Mutating a minibinder against a HEPN domain-containing protein

The starting design is a 64-residue minibinder that lays two helices across a largely helical face of its target, a HEPN domain-containing protein from Ignatzschineria.

Target: MAVKSIDFLNFAEDLFKSASREIEYRNVVSRSYYSSLHLINSFVLNAPKKQQNLINYLCDTKEHLNEKVDSKTLRSFGLRLEQQRRNRVKADYYLHRHLSSYEAKNALKEAKICRALLEKEEDKNI

Starting design: MSEEERRRRREESKFKIVQMLYDMIEELPEELHEAEISGDSEAAEILEEIIDIINEIIDEILAD

The predicted pose of the binder on its target:
């Protein structure tokens, strides 16, 4: 594998430290989202191929089969990822909107929380 | 209705509340920006605090 999910987050954090332009903050938001997407996608056993399909899968408790964690936890990841996806859509597509350093900082924080929670689940006896 | 069904209903309510909280903070970054460009630093500080509090509540609900 040429890159790992953590590489997206490390890149976003390094970019944020030097950022001063809105395009840089937009990229922090976008890379933070993809870090979480790839992390969660690599963790679930029955992941769909598309981003929106992953969120729908995580949030639809009746579809969870043979997963490593319970459906409540998967749904929580789904809700977090959906919010991060909405922020990424703003960053990538809504060129006329304003996106601030505060939003970029929050996007990094959310991606770090998501990773910490998944690492905690990996430490549990499932 | 069984105790297990009551627990499932409570969990659904928690997730619906989280969705409502995310919807509430969707507009707040724009309001924050408007406060910043108007020079209303007190409003900007309050809006940042509100966003932080809402995210903390979401984290508490999802951790439960």
């Amino acid at each position: 594998m040429a890159v790992k999910s953590i590489d997206f987050l490390n890149f976003a954090e390094d970019l944020f430290k030097s950022a001063s332009r809105e395009i840089e903050y937009r990229n922090v938001v976008s890379r933070s989202y993809y870090s979480s997407l790839h992390l969660i996608n690599s963790f679930v056993l029955n992941a769909p191929k598309k981003q929106q399909n992953l969120i729908n899968y995580l949030c639809d408790t009746k579809e969870h089969l043979n997963e490593k964690v319970d459906s409540k936890t998967l749904r929580s990841f789904g809700l977090r990822l959906e919010q991060q996806r909405r922020n990424r859509v703003k960053a990538d597509y809504y060129l006329h909107r304003h996106l601030s350093s505060y939003e970029a900082k929050n996007a990094l924080k959310e991606a770090k929380i998501c990773r910490a929670l998944l690492e905690k689940e990996e430490d549990k006896n499932i | 209705m069984s105790e297990e069904e009551r627990r499932r209903r409570r969990e659904e309510s928690k997730f619906k509340i989280v969705q409502m909280l995310y919807d509430m903070i969707e507009e707040l970054p724009e309001e924050l920006h408007e406060a910043e460009i108007s020079g209303d630093s007190e409003a900007a500080e309050i809006l940042e605090e509100i966003i932080d509090i809402i995210n903390e509540i979401i984290d508490e609900i999802l951790a439960d």

On the binder's first helix, Phe15, Val18 and Tyr22 gather around target Leu79, while acidic side chains pair with target Arg75, Arg86 and Arg97. Both helices touch target Tyr102, and the second also reaches target Ser76 and Arg80. All structures and outcomes here come from computation, with no experiment behind them. Each mutant is built on and compared with the incumbent, the best design so far.

1. Q: Does Y22V reduce binding to the target? A: Yes, it reduces predicted binding, and the starting design stays. Binder Tyr22 rests against target Leu79 and Gln83; with valine, no reliable binding pose emerges. A short, branched side chain probably cannot stand in for the broad aromatic ring.

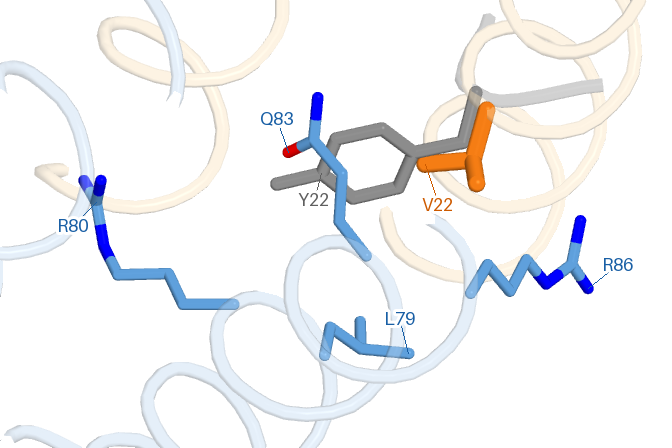
Y22V beside target Leu79, Arg80, Gln83 and Arg86, with the old side chain gray, the new one orange and target residues blue. Only one of the repeated predictions is pictured each time, with dashes for its possible hydrogen bonds; a bond that most other predictions lack is treated as absent in the text.

2. Q: Does D23Y/E48K/D64L lose or gain affinity relative to the incumbent? A: It gains predicted affinity and becomes the incumbent. On the first helix, Tyr23 trades a salt bridge to target Arg86 for packing against it. Lys48, on the second helix, keeps the packing and backbone hydrogen bond with target Tyr102, and the binder's terminal Leu64 keeps a backbone hydrogen bond to target Lys72. Aromatic rings can lie favorably against arginine, but no single mutation can be credited.

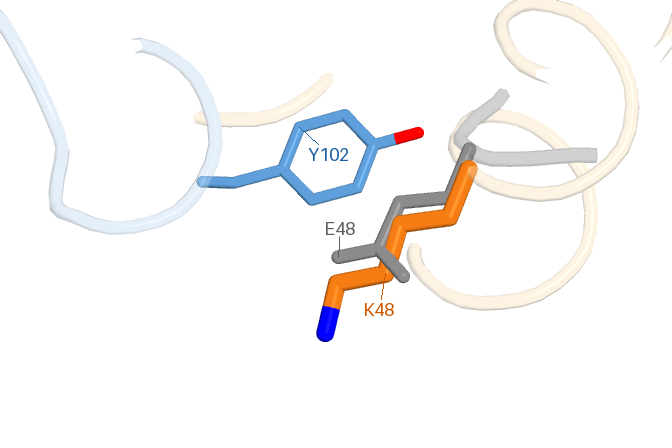
E48K beside target Tyr102.

3. Q: Should E12F/Y22R/L62F go into the affinity-maturation round? A: No; it is predicted to undermine binding severely. In the incumbent, Glu12 pairs with target Arg75, Tyr22 touches target Leu79 and Gln83, and Leu62 lies against target Ser76 and Arg80. The mutant cannot be placed with confidence. Removing an acid and adding an arginine may suit this positive surface poorly, though the bulkier Phe62 could also contribute.

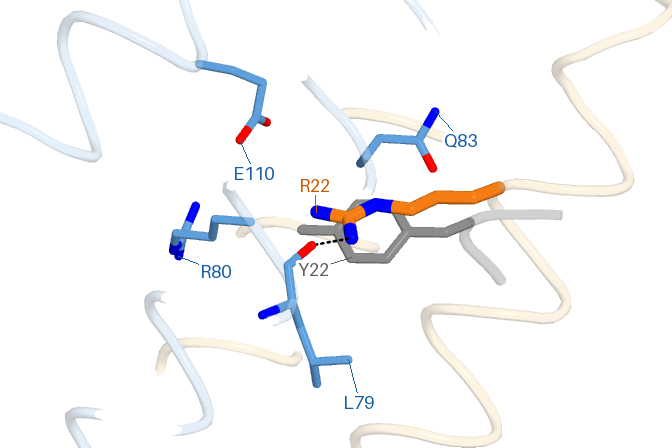
Y22R among target Leu79, Arg80, Gln83 and Glu110.

4. Q: Does Y22A reduce binding? A: Yes, predicted binding falls sharply. Alanine removes the ring that meets target Leu79 and Gln83, and no dependable pose remains. Since alanine favors helices, lost packing is a likelier cause than a weakened helix.

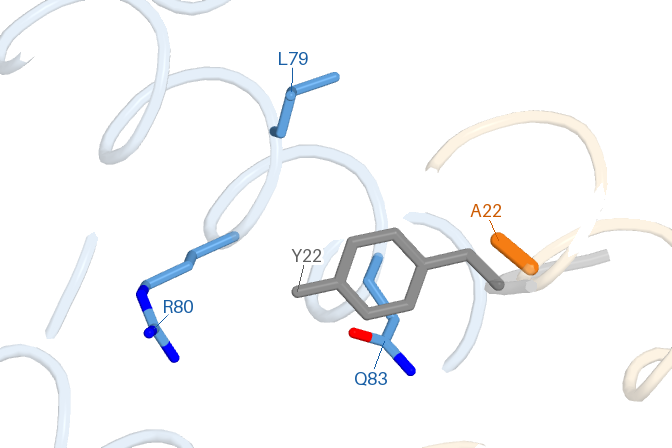
Y22A near target Leu79, Arg80 and Gln83.

5. Q: Could you tell me whether K48Y/L64F loses or gains affinity? A: It loses a great deal of predicted affinity. Binder Tyr48 still touches target Tyr102 but lacks the backbone hydrogen bond, while Phe64 retains the one to target Lys72. Elsewhere, binder Gln19 leaves target Leu79, and Leu62 gains a backbone hydrogen bond to target Ser76. These modest shifts do not readily explain so large a loss.

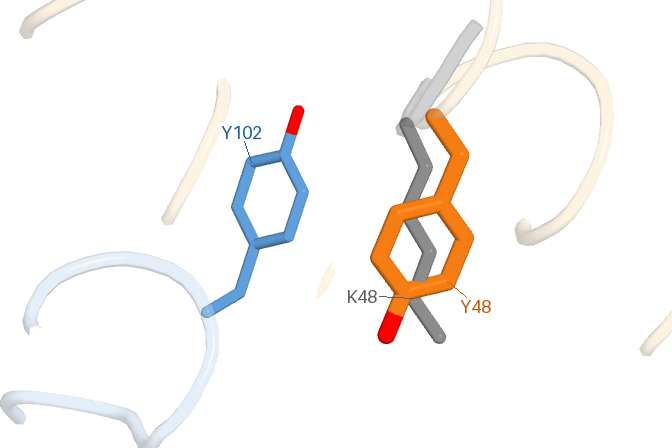
K48Y beside target Tyr102.

6. Q: Should Y22L go forward? A: No; it badly undermines modelled binding. Binder Leu22 touches target Gln83 but misses target Leu79, and a new hydrogen bond from binder Asn55 to target Gln83 does not compensate. With valine and alanine also losing, hydrophobicity alone seems insufficient here; tyrosine's shape or hydroxyl probably matters.

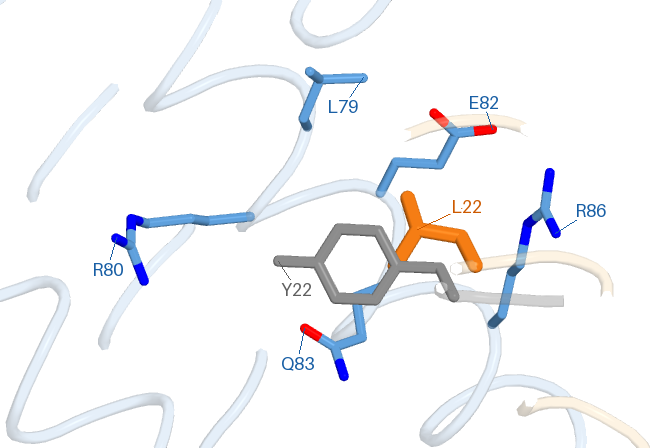
Y22L among target Leu79, Arg80, Glu82, Gln83 and Arg86.

7. Q: Does H33Q reduce binding? A: Yes, it reduces computed binding. Late in the binder's first helix, histidine and glutamine both lean on target His98. A ring may fit there better than a flexible amide, but the contacts do not explain the difference.

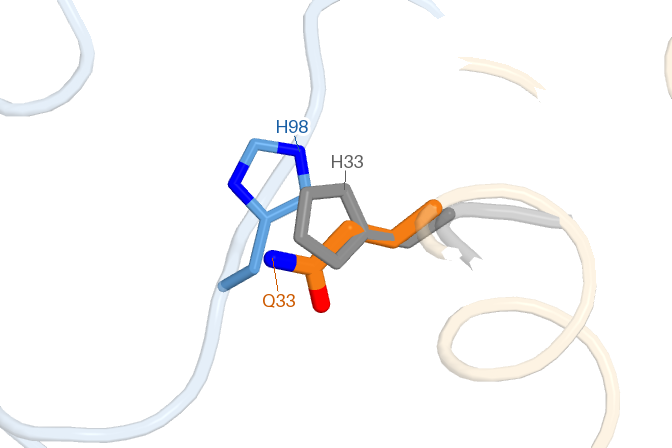
H33Q beside target His98.

8. Q: Does E30R/N55F/L62V lose or gain affinity? A: It is predicted to lose heavily. The incumbent's Glu30 forms salt bridges with target Lys90 and Arg97, its Asn55 grazes target Asn106 and Glu110, and its Leu62 covers target Ser76 and Arg80. The mutant has no trustworthy pose. Reversing a charge beside basic residues is a plausible cause, although it is not tested alone.

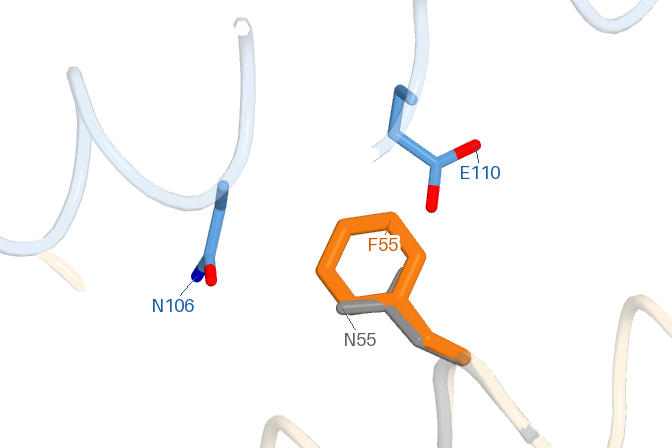
N55F, laid onto the earlier design's pose, near target Asn106 and Glu110.

9. Q: Should E26H go into the maturation round? A: It is optional; predicted binding is about the same, and the incumbent stays. In the binder's first helix, His26 keeps glutamate's packing against target Arg86 but gives up the salt bridge. That charge pair appears dispensable, at least with histidine in its place.

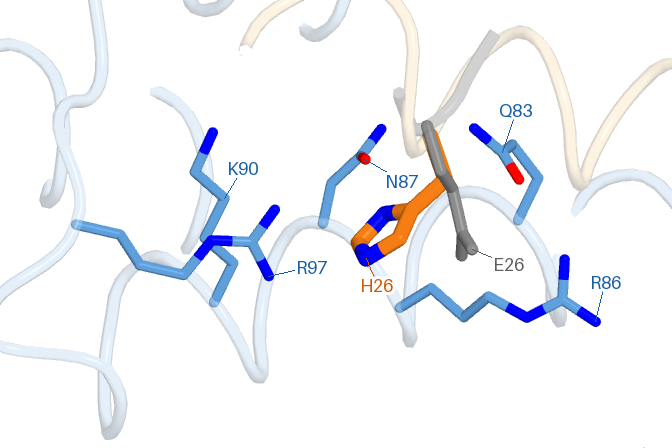
E26H among target Gln83, Arg86, Asn87, Lys90 and Arg97.

10. Q: Does P29F reduce binding? A: No, it greatly increases predicted binding, and this mutant becomes the incumbent. Binder Pro29 touches only target Glu103, whereas Phe29 also reaches target Tyr102 and Asn106. Hydrogen bonds appear from binder Glu26 to target Gln83 and from binder Asn55 to target Asn106. Meanwhile binder Tyr22 leaves target Leu79, and target Tyr102 loses its contact with binder Ile51 and its backbone hydrogen bond with binder Lys48. The ring probably fills unused space, and removing proline may also steady the first helix.

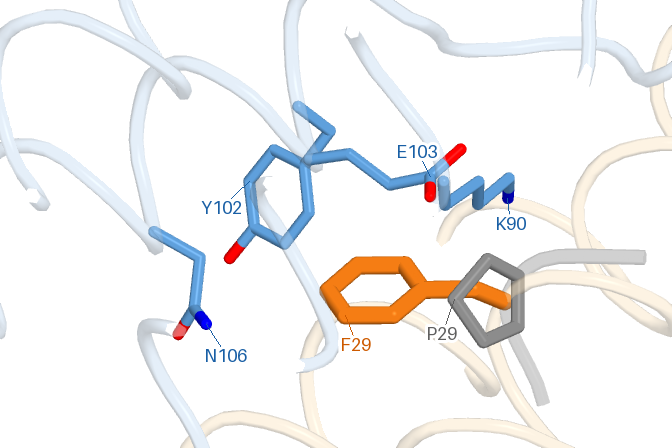
P29F among target Lys90, Tyr102, Glu103 and Asn106.

11. Q: Can you tell me whether Y23F loses or gains affinity? A: Neither, by prediction, so the binder keeps Tyr23. Both rings lie against target Arg86, suggesting that the hydroxyl adds little.

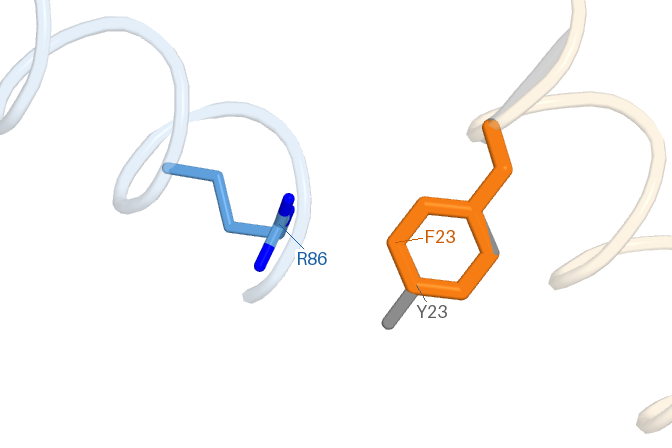
Y23F beside target Arg86.

12. Q: Should E11Q go forward? A: It is optional; modelled binding seems unaffected, and Glu11 stays. Early in the binder's first helix, either side chain rests on target Lys72, so the contact apparently does not need a negative charge.

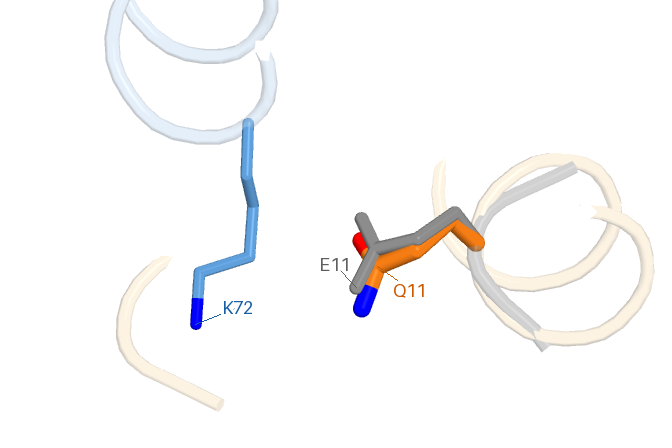
E11Q beside target Lys72.

13. Q: Does K48E/D59N reduce binding? A: Yes, it reduces predicted binding. On the binder's second helix, Glu48 restores the backbone hydrogen bond to target Tyr102. Binder Asn59 removes a like-charge encounter with target Glu110 but turns the salt bridge with target Arg80 into a hydrogen bond. New packing, of binder Phe15 on target Ser76 and binder Ile51 on target Tyr102, does not offset the loss. Either mutation could be responsible.

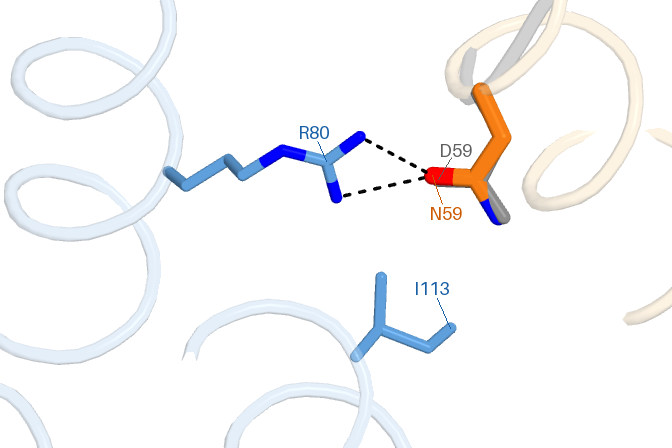
D59N near target Arg80 and Ile113.

14. Q: Does E11S/L32M/D59R lose or gain affinity? A: It loses computed affinity. Binder Ser11 swaps packing on target Lys72 for a hydrogen bond to target Arg75. Binder Met32 stays against target Tyr102, where binder Lys48 regains its backbone hydrogen bond and Ile51 its packing. Binder Arg59 gives up the salt bridge to target Arg80 and sits near target Lys109. Repulsion there is a reasonable suspect, though not isolated.

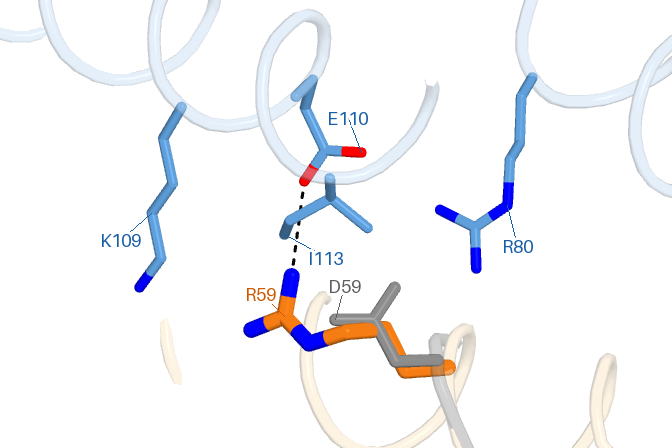
D59R among target Arg80, Lys109, Glu110 and Ile113.

15. Q: Should Q19K/H33G go into the maturation round? A: Yes; it is predicted to boost binding and becomes the incumbent. On the first helix, Lys19 keeps glutamine's packing on target Leu79 and adds a salt bridge to target Glu82, using both its hydrocarbon stem and its charged tip. Binder Gly33 hardly reaches target His98, which now hydrogen-bonds with binder Glu36 and rests against binder Ile37. Removing the side chain may let these neighbors approach, but the two mutations cannot be credited separately.

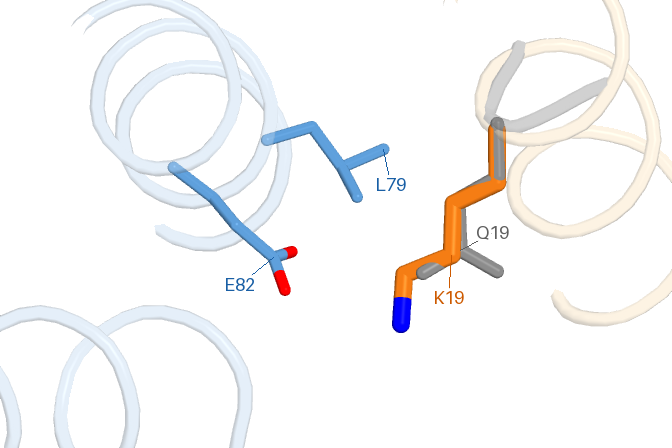
Q19K beside target Leu79 and Glu82.

16. Q: Does R6Y/E26D/D59N reduce binding? A: No, predicted binding holds, and the incumbent stays. Binder position 6 makes no lasting contact either way. Asp26 loses packing on target Gln83 but keeps its polar links to target Gln83 and Arg86, and Asn59 again replaces the salt bridge to target Arg80 with a hydrogen bond. Binder Tyr22 picks up target Leu79 and Arg80, Phe15 meets target Lys72, and Lys19 leaves target Leu79. The charge at binder position 59 thus seems expendable in this combination.

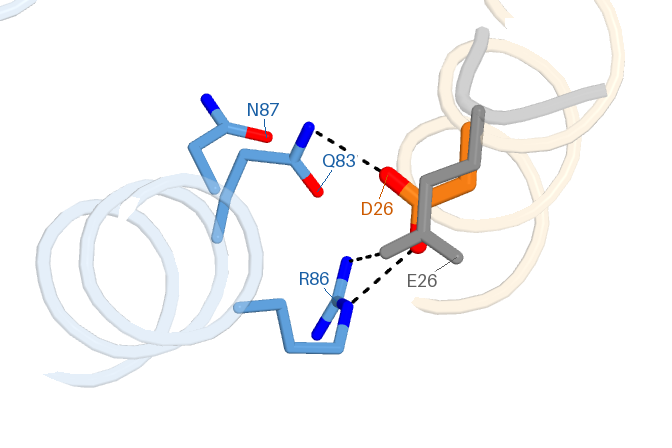
E26D near target Gln83, Arg86 and Asn87.

17. Q: Could you say whether G33H/N55L loses or gains affinity? A: It loses predicted affinity. Binder His33 packs and hydrogen-bonds with target His98, while binder Glu36 and Ile37 lose their hold there. On the second helix, Leu55 replaces a hydrogen bond to target Asn106 with packing, and Lys48 regains its backbone bond to target Tyr102. Either the rearrangement at target His98 or the lost amide pairing might explain the drop.

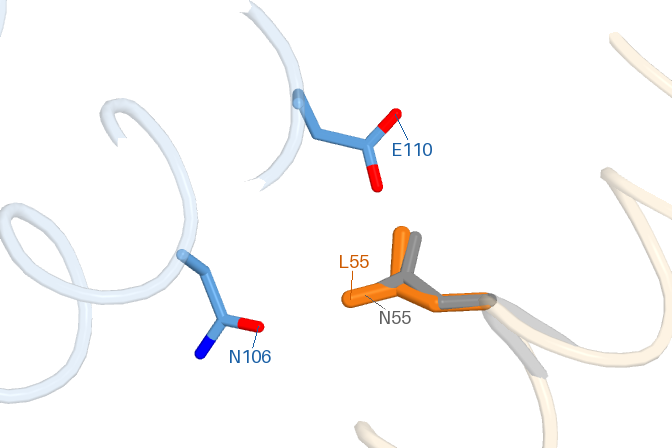
N55L near target Asn106 and Glu110.

18. Q: Should E12D/E26D go forward? A: It is optional; computed binding seems unaffected, and the incumbent remains. The shorter acids keep their salt bridges to target Arg75 and Arg86, respectively. Binder Asp26 lets go of target Gln83, while Phe15 gains target Lys72 and Tyr22 gains target Leu79 and Arg80. Both sites appear to tolerate shortening, perhaps helped by this repacking.

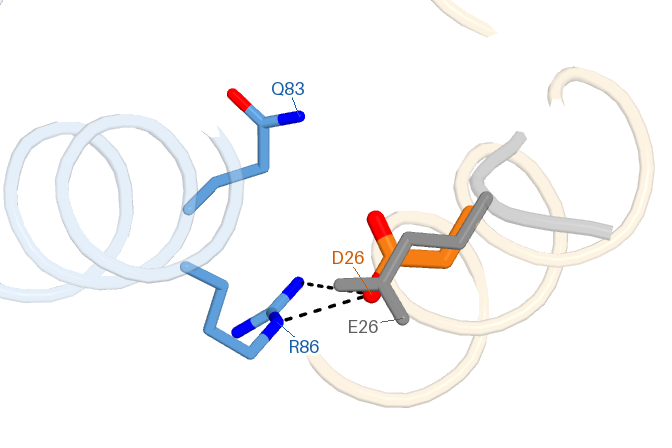
E26D beside target Gln83 and Arg86.

19. Q: Does L32V/L62E reduce binding? A: Yes, predicted binding drops steeply. Binder Val32 no longer holds target Tyr102, and Glu62 exchanges packing on target Ser76 and Arg80 for a hydrogen bond to that serine. Elsewhere, binder Phe15 meets target Cys59, Tyr22 engages target Leu79 and Arg80, Glu26 loses its hydrogen bond to target Gln83, and Asp59 no longer sits close to target Glu110. Lost leucine packing, at either site or both, is the likely cost.

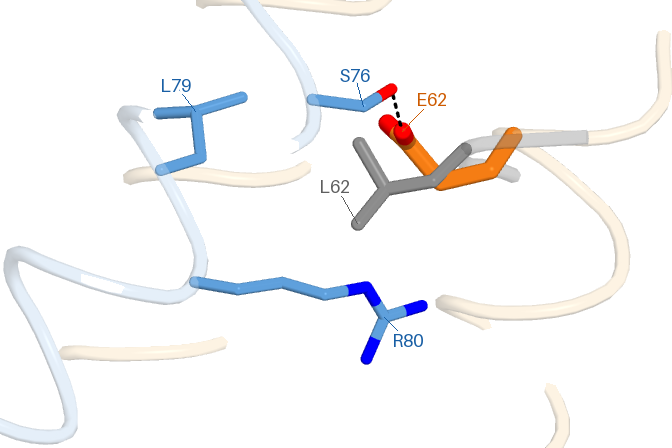
L62E near target Ser76, Leu79 and Arg80.

The best design overall is mutant 15, which carries Q19K/D23Y/P29F/H33G/E48K/D64L. It is predicted to bind far better than the start, through a confidently modelled interface.

Final design: MSEEERRRRREESKFKIVKMLYYMIEELFEELGEAEISGDSEAAEILKEIIDIINEIIDEILAL

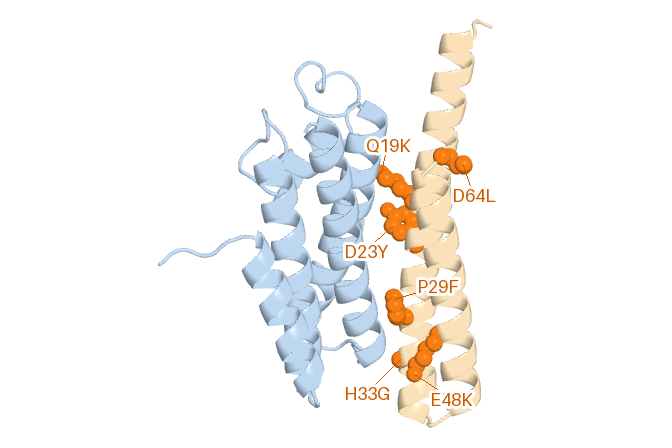
The whole final complex, with the target pale blue, the binder pale orange and side chains that differ from the start as orange spheres.

What does this target want from a binder? The predictions most clearly favor two aromatic residues on the first helix: Tyr22 against target Gln83, and Phe29 across target Tyr102, Glu103 and Asn106. At binder position 23, tyrosine and phenylalanine serve about equally against target Arg86. Evidence from combined mutations also favors Leu32 on target Tyr102, Leu62 on target Ser76 and Arg80, Lys19 between target Leu79 and Glu82, Asn55 beside target Asn106, and Gly33 with Glu36 and Ile37 meeting target His98. Binder Lys48 and Leu64 belong to a favored combination, though their own contributions are unknown.

Acids at binder positions 12, 26, 30 and 59 complement the target's basic face, but the salt bridges at 26 and 59 can be spared in some settings, and position 11 accepts glutamine. The predictions argue against small or aliphatic replacements for binder Tyr22, proline at 29 and glutamine at 33. More tentatively, they discourage arginine at 22, 30 or 59, aromatics at 48 and 64 together, and giving up the hydrophobic packing at 32 and 62.